# Mutational analysis of an antibody Fv against a Rhodobacterales metal-binding protein

The target is a metal-binding protein from Rhodobacterales, or possibly one domain of it. The site examined spans helices, strands and loops, and mixes aromatic and aliphatic side chains with charges of both signs.

Target sequence: MDRIVICSTCETGDGVRDGSGFAERLRMALGAGTLVQEHPCLSMCAQPLSLAFSAPGKATYLFAGIDPARDLDDTLAFAALYAAQPDGWIEDARGAGRLRFCLVGRVPA

Starting Fv: VH: QVQLVQSGAEVKKPGSSVKVSCKASGYTFTDSYISWVRQAPGQGLEWIGGISPRSGKTNYNAKFQGRVTITVDKSTTTAYMELSSLRSEDTAVYFCARESPETLDFLLDVWGQGTTVTVSS VL: DIQMTQSPSSLSASVGDRVTITCKASQSISDFLAWYQQKPGKAPKFLIYADNRLQSGVPDRFSGSGSGTDFTLTISSLQPEDFATYFCQQRKSNPETFGQGTKLEIK

Numbering is sequential along each chain and follows no antibody scheme. Antibody residues are marked heavy or light, and unmarked residues belong to the target. All structures and outcomes here come from computed predictions of the interface, with no affinity measured.

In the starting model, heavy L104 of CDR-H3 rests among F63, F78, A93, R100 and L103. Heavy CDR-H2 meets the loop bearing D87, W89 and E91, while the light chain gathers around R100 and F101. Each mutant is built on, and compared with, the baseline, meaning the best design so far.

## Light R91Y

Light R91, in CDR-L3, makes a backbone hydrogen bond with R100 and lies near the positive R94. With tyrosine in its place, predicted affinity rises, and the mutant becomes the baseline. The bond persists and light K92 adds another to R100, although heavy E99 loses its salt bridge with R94. Relief of charge repulsion probably contributes.

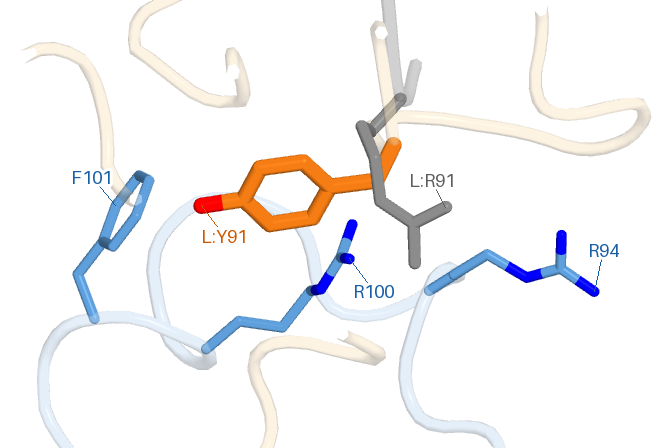
Light R91Y beside R94, R100 and F101, with the old side chain gray, the new one orange and target residues blue. Throughout, dashed lines are the polar contacts of just the one model drawn; the text follows the consensus of the predictions, so the two can differ.

## Light E96Y

Light E96 of CDR-L3, which now only grazes R94, becomes tyrosine. The calculation strongly disfavors this mutant, and it is dropped. No reliable pose emerges, so the contacts cannot say whether lost charge or added bulk matters.

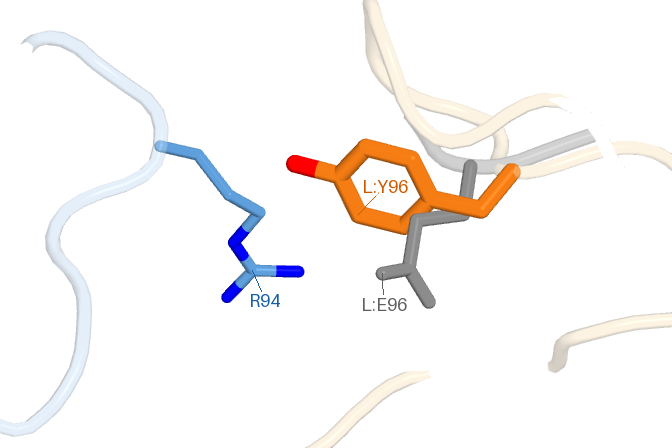
Light E96Y near target R94.

## Light S30A

Alanine replaces light S30, a CDR-L1 residue at the fringe of F101. Predicted affinity is essentially unchanged, and the baseline stands. The alanine has no lasting target contact, and the serine hydroxyl appears dispensable.

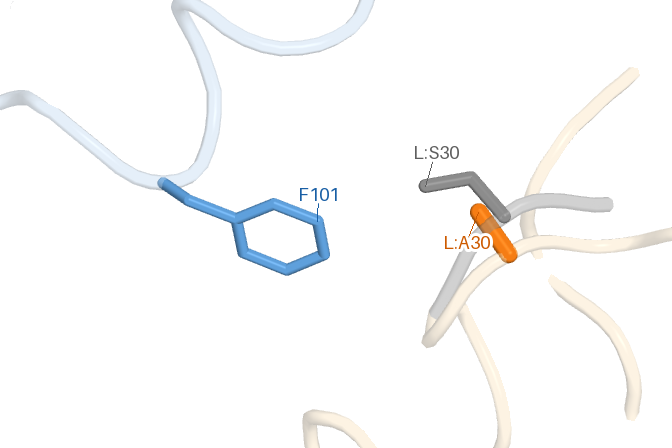
Light S30A near target F101.

## Heavy Y33S

Heavy Y33, in CDR-H1, brushes E91, D92 and R94. The serine mutant is more likely to bind, by the model, and is carried forward. Serine makes no stable contact itself, but heavy S55 gains a hydrogen bond to E91 and heavy L104 reaches Y61, while heavy D31 loosens from W89. Removing the ring may let neighboring loops settle differently.

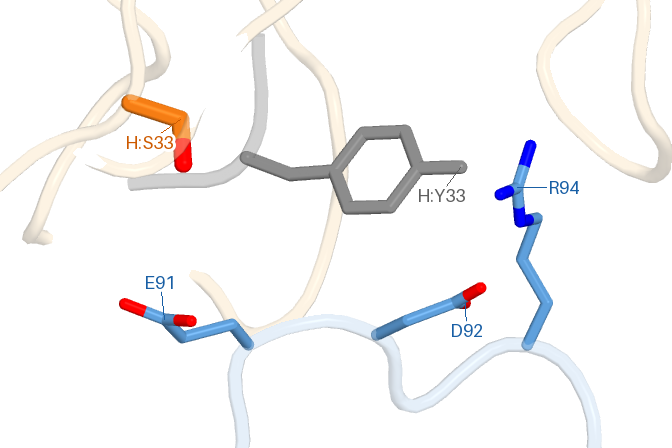
Heavy Y33S with target E91, D92 and R94.

## Heavy D31S

Heavy D31 of CDR-H1, now in marginal contact with W89, is changed to serine. The calculation has no real preference, so aspartate stays. Serine skims W89 just as lightly, suggesting that the charge matters little here.

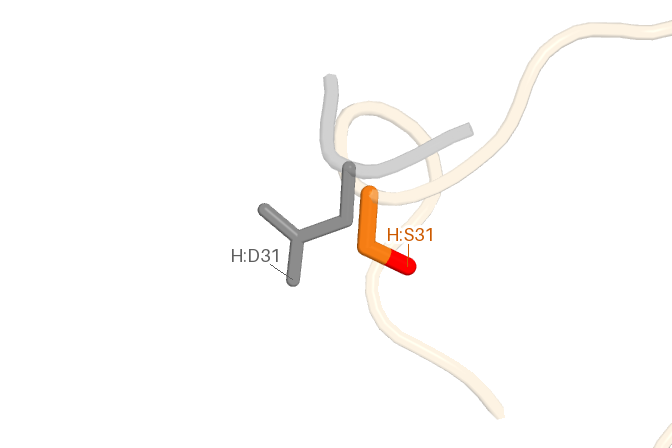
Heavy D31S, with no target residue close enough to draw.

## Heavy S52R

In CDR-H2, heavy S52 hydrogen-bonds to E91. Substituting arginine leaves the design level by the score, and the mutation is not kept. Arginine lies against E91 and bonds to its backbone but also approaches R94, where repulsion may cancel the gain.

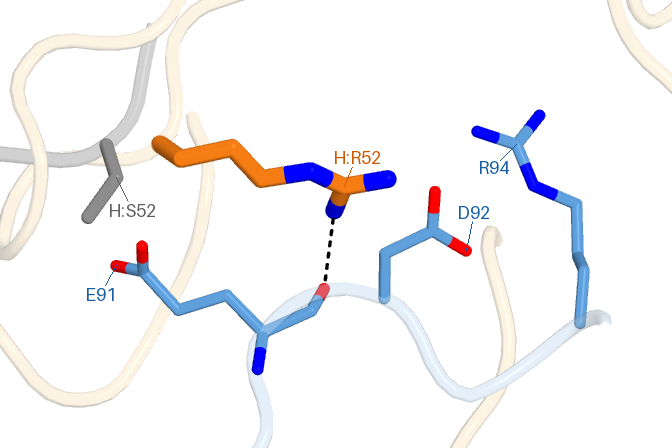
Heavy S52R with target E91, D92 and R94.

## Heavy S52N, heavy R54L and light S93D

This mutant alters heavy S52, bonded to E91; heavy R54, which forms a salt bridge with D87 and leans on W89; and light S93, a CDR-L3 residue that grazes R94. Predicted affinity falls sharply, and the baseline is retained. The complex cannot be placed with confidence. Losing the salt bridge is a plausible cause, but the mutations are not separated here.

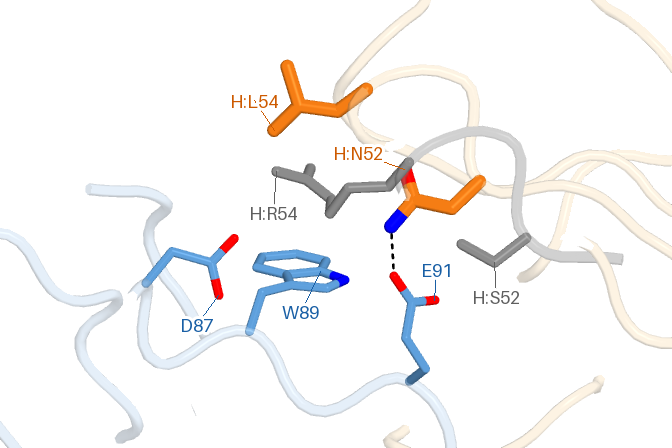
Heavy S52N and heavy R54L with target D87, W89 and E91.

## Heavy R54K, light D31S and light Y91F

Before mutation, heavy R54 engages D87 and W89, light D31 of CDR-L1 contacts F101, and light Y91 has a backbone hydrogen bond with R100. The combination is inferior by the score and is discarded. Lysine keeps the salt bridge but loses W89, serine scarcely reaches F101, and phenylalanine preserves the backbone bond. Thinner packing on the target's aromatic rings may be responsible, though no single mutation can be blamed.

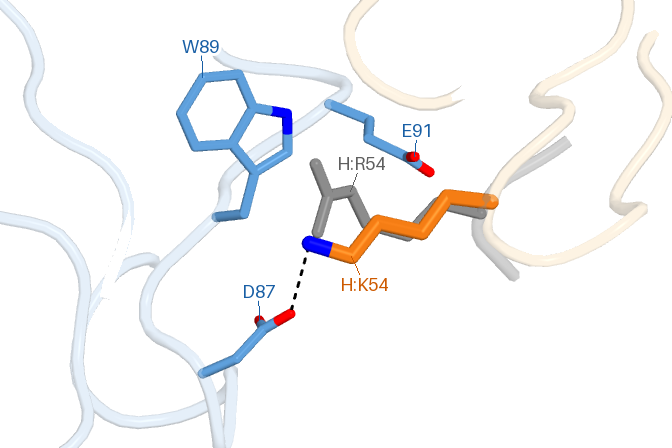
Heavy R54K with target D87, W89 and E91.

## Heavy D31Y

Tyrosine replaces heavy D31 at the edge of W89. The mutant is about as likely to bind as the baseline, by the model, and is not adopted. Its ring does lie against W89 and P108, so added contact at this position need not bring a benefit.

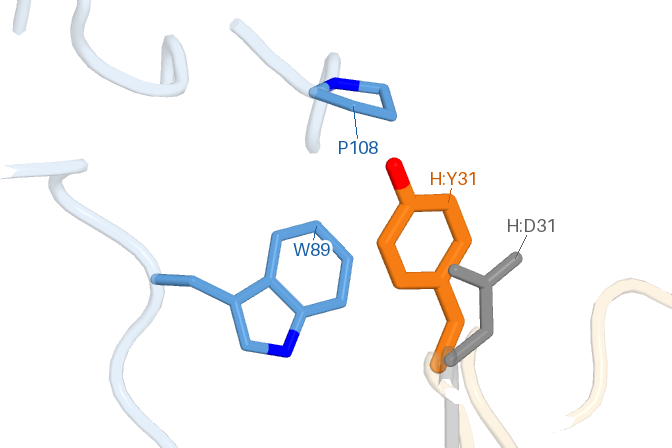
Heavy D31Y with target W89 and P108.

## Heavy S52Y

Heavy S52, the hydrogen-bond partner of E91, next becomes tyrosine. Predicted affinity holds steady, and serine remains. Tyrosine contacts E91 and D92 and hydrogen-bonds to D92 and R94. These contacts do not explain the lack of gain, but the position evidently accepts large side chains.

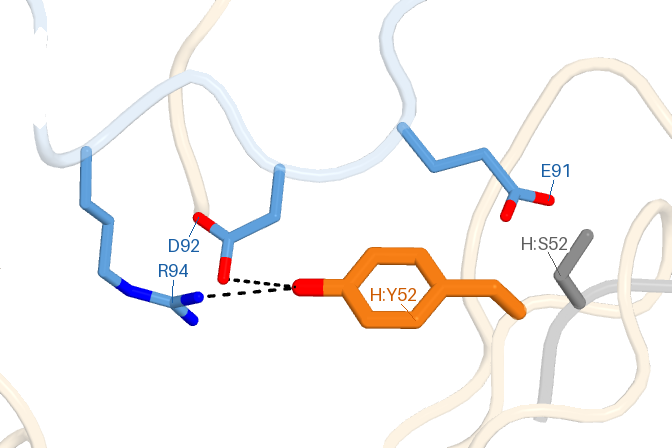
Heavy S52Y with target E91, D92 and R94.

## Heavy R54A

Heavy R54 alone is cut back to alanine, removing the side chain that meets D87 and W89. The mutant is far less likely to bind, by the model, and is rejected. Alanine holds no consistent contact with the target. Arginine probably matters for both its charge and its broad packing surface, a reading consistent with the earlier leucine and lysine mutants.

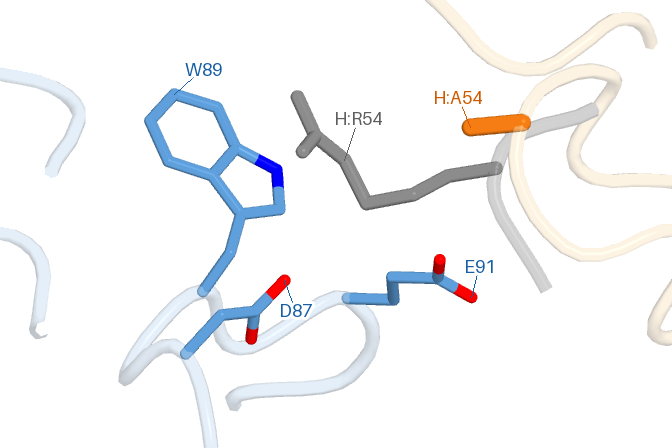
Heavy R54A with target D87, W89 and E91.

## Heavy F106P

Heavy F106, in CDR-H3, has no persistent target contact in the baseline. Proline here is favored by the calculation and enters the baseline. It rests against R94, while light D31 gains a salt bridge with R100 and heavy L104 trades Y61 for R100. Heavy D31 also returns to W89. Proline restricts the backbone and may hold the loop in a shape suited to the site.

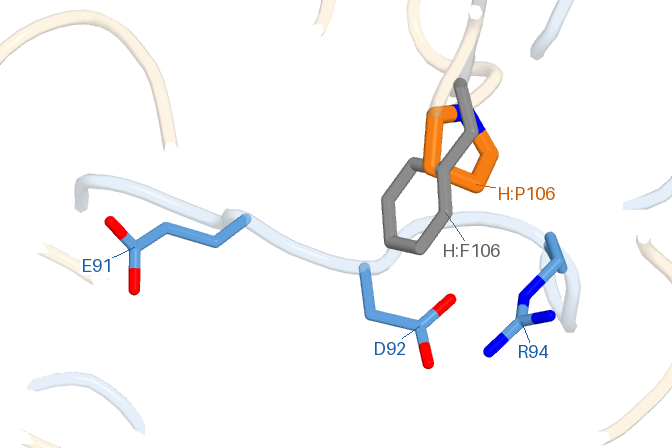
Heavy F106P with target E91, D92 and R94.

## Heavy P106L, light F32K and light Y49D

Heavy P106 contacts R94, light F32 of CDR-L1 lies against R94 and R100, and the framework residue light Y49 brushes F101. Mutating them together decreases predicted affinity greatly, and none of the changes is kept. The model finds no dependable pose. A lysine beside the target's arginines could be repelled, but losing the proline or either ring could matter as much.

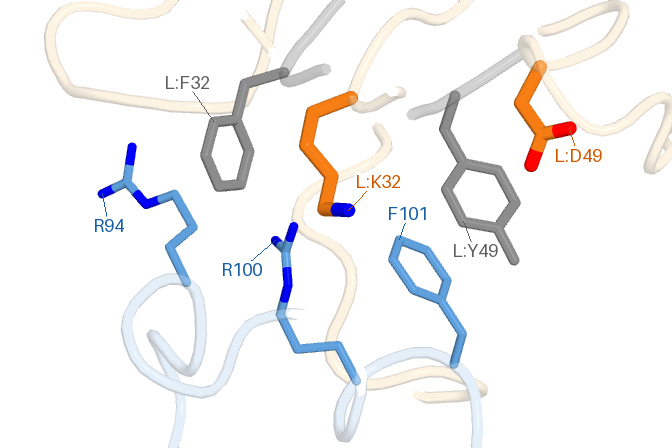
Light F32K and light Y49D with target R94, R100 and F101.

## Light Y91I

Light Y91, whose backbone hydrogen bond now goes to R94, becomes isoleucine. The calculation disfavors the change, so tyrosine stays. The bond moves to R100, heavy P106 and light F32 lose R94, and the light D31 salt bridge disappears. Since both side chains are neutral, shape seems to matter here as well as charge.

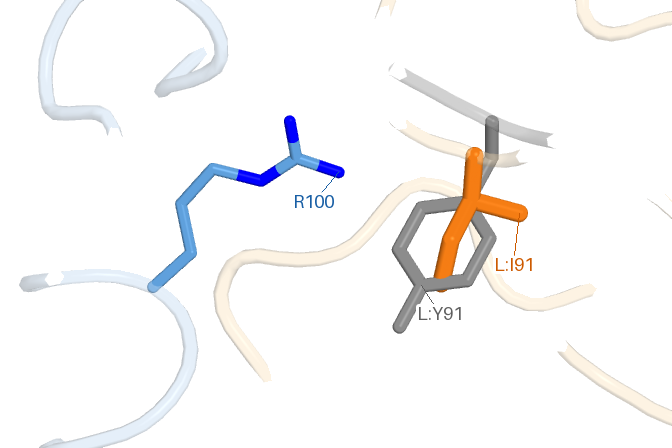
Light Y91I near target R100, with the old binder laid onto the new pose.

## Heavy D31S, heavy S33Y and light S30D

Heavy D31 rests on W89, heavy S33 grazes E91, and light S30 has no regular partner on the target. By the score, the triple mutant is far inferior, and it is set aside. There is no trustworthy pose to inspect. Restoring heavy Y33 reverses an earlier favored mutation and may contribute, but the new light-chain aspartate is untested alone.

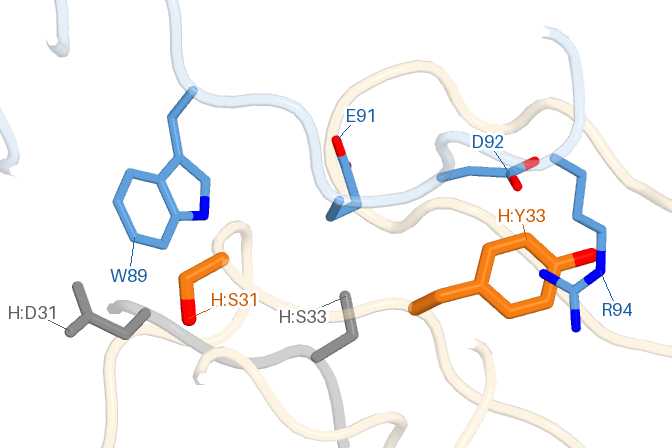
Heavy D31S and heavy S33Y with target W89, E91, D92 and R94.

## Heavy L104T

Threonine replaces heavy L104, which nestles among F63, A93, R100 and L103. Predicted affinity falls steeply, and leucine is retained. Of those partners threonine keeps only A93, adding a hydrogen bond between their backbones. The shorter, more polar side chain probably cannot fill this largely hydrophobic pocket.

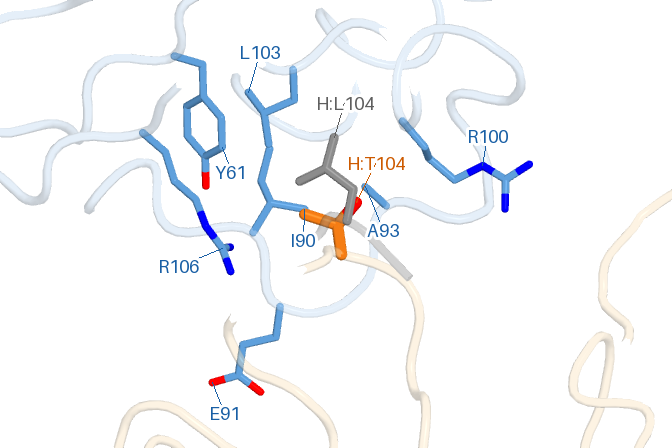
Heavy L104T among target residues including Y61, A93, R100 and L103.

## Heavy D31S, light R53Y and light E96W

Heavy D31 contacts W89, light R53 of CDR-L2 contacts F101, and light E96 no longer meets the target consistently. With all three mutated, predicted affinity increases, giving a new baseline. Light Y53 lies against F101, joined by light Y49, while heavy S31 and light W96 only skim W89 and R94, respectively. Heavy T103 gains a backbone hydrogen bond with R106. Aromatic packing around F101 may help, but no mutation can be credited alone.

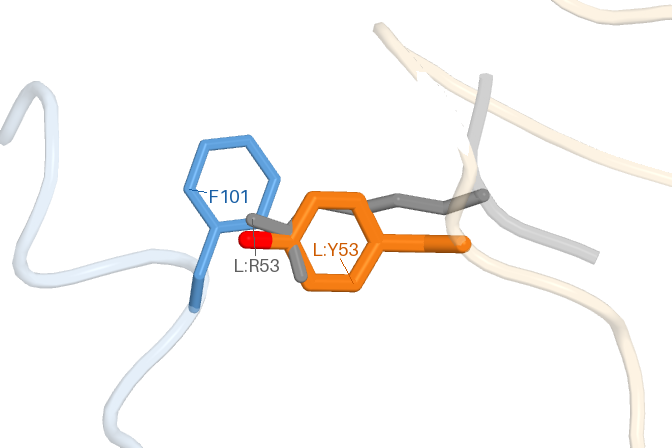
Light R53Y beside target F101.

## Heavy L107I

Heavy L107, a CDR-H3 residue without sustained target contact, becomes isoleucine. The two designs are comparable by the score, and leucine stays. Isoleucine likewise stays off the target, and the bond between heavy T103 and R106 is lost at no evident cost.

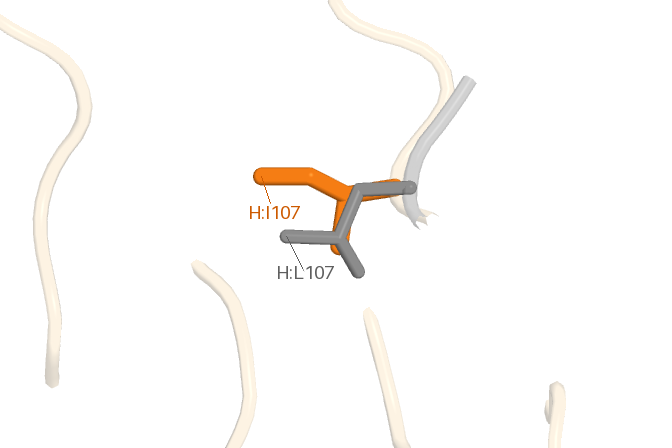
Heavy L107I, with no target residue near enough to show.

## The final design and what the predictions favor

The best design carries heavy D31S, heavy Y33S, heavy F106P, light R53Y, light R91Y and light E96W. It is far more likely to bind than the starting Fv, by the model, although its interface is predicted with only moderate confidence.

Final Fv: VH: QVQLVQSGAEVKKPGSSVKVSCKASGYTFTSSSISWVRQAPGQGLEWIGGISPRSGKTNYNAKFQGRVTITVDKSTTTAYMELSSLRSEDTAVYFCARESPETLDPLLDVWGQGTTVTVSS VL: DIQMTQSPSSLSASVGDRVTITCKASQSISDFLAWYQQKPGKAPKFLIYADNYLQSGVPDRFSGSGSGTDFTLTISSLQPEDFATYFCQQYKSNPWTFGQGTKLEIK

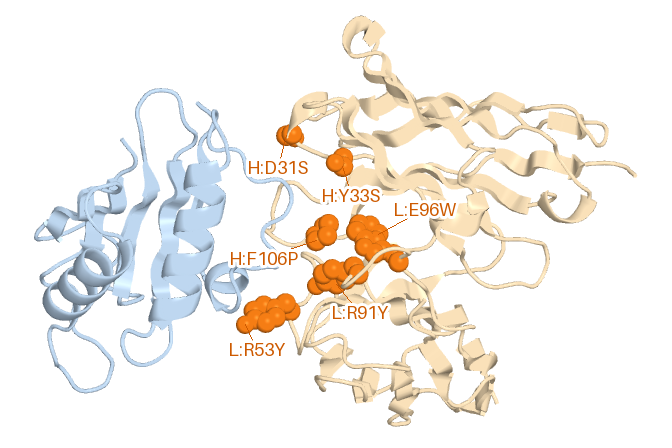
The final complex, with the target pale blue, the binder pale orange and side chains that differ from the start as orange spheres.

The clearest preferences in the predictions are for a hydrophobic side chain of leucine's reach at heavy 104, against F63, A93, R100 and L103, and for arginine at heavy 54, pairing with D87 and covering W89. Around these, the calculation favors a small residue at heavy 33, proline at heavy 106, and tyrosine over arginine or isoleucine at light 91.

In the final model, light Y49, light A50 and light Y53 surround F101, light F32 lies against R94 and R100, and heavy D105 and light D31 form salt bridges with R100. These roles are not tested individually. Heavy 31, heavy 52, heavy 107 and light 30 tolerate the single mutations tried without benefiting. Light 96 remains ambiguous, since tyrosine alone is strongly disfavored whereas tryptophan is accepted in a later combination.

The predictions argue against shortening heavy R54 or heavy L104 and, more tentatively, against placing light-chain positive charge near R94 or replacing the aromatic residues that face R100 and F101 with charged ones.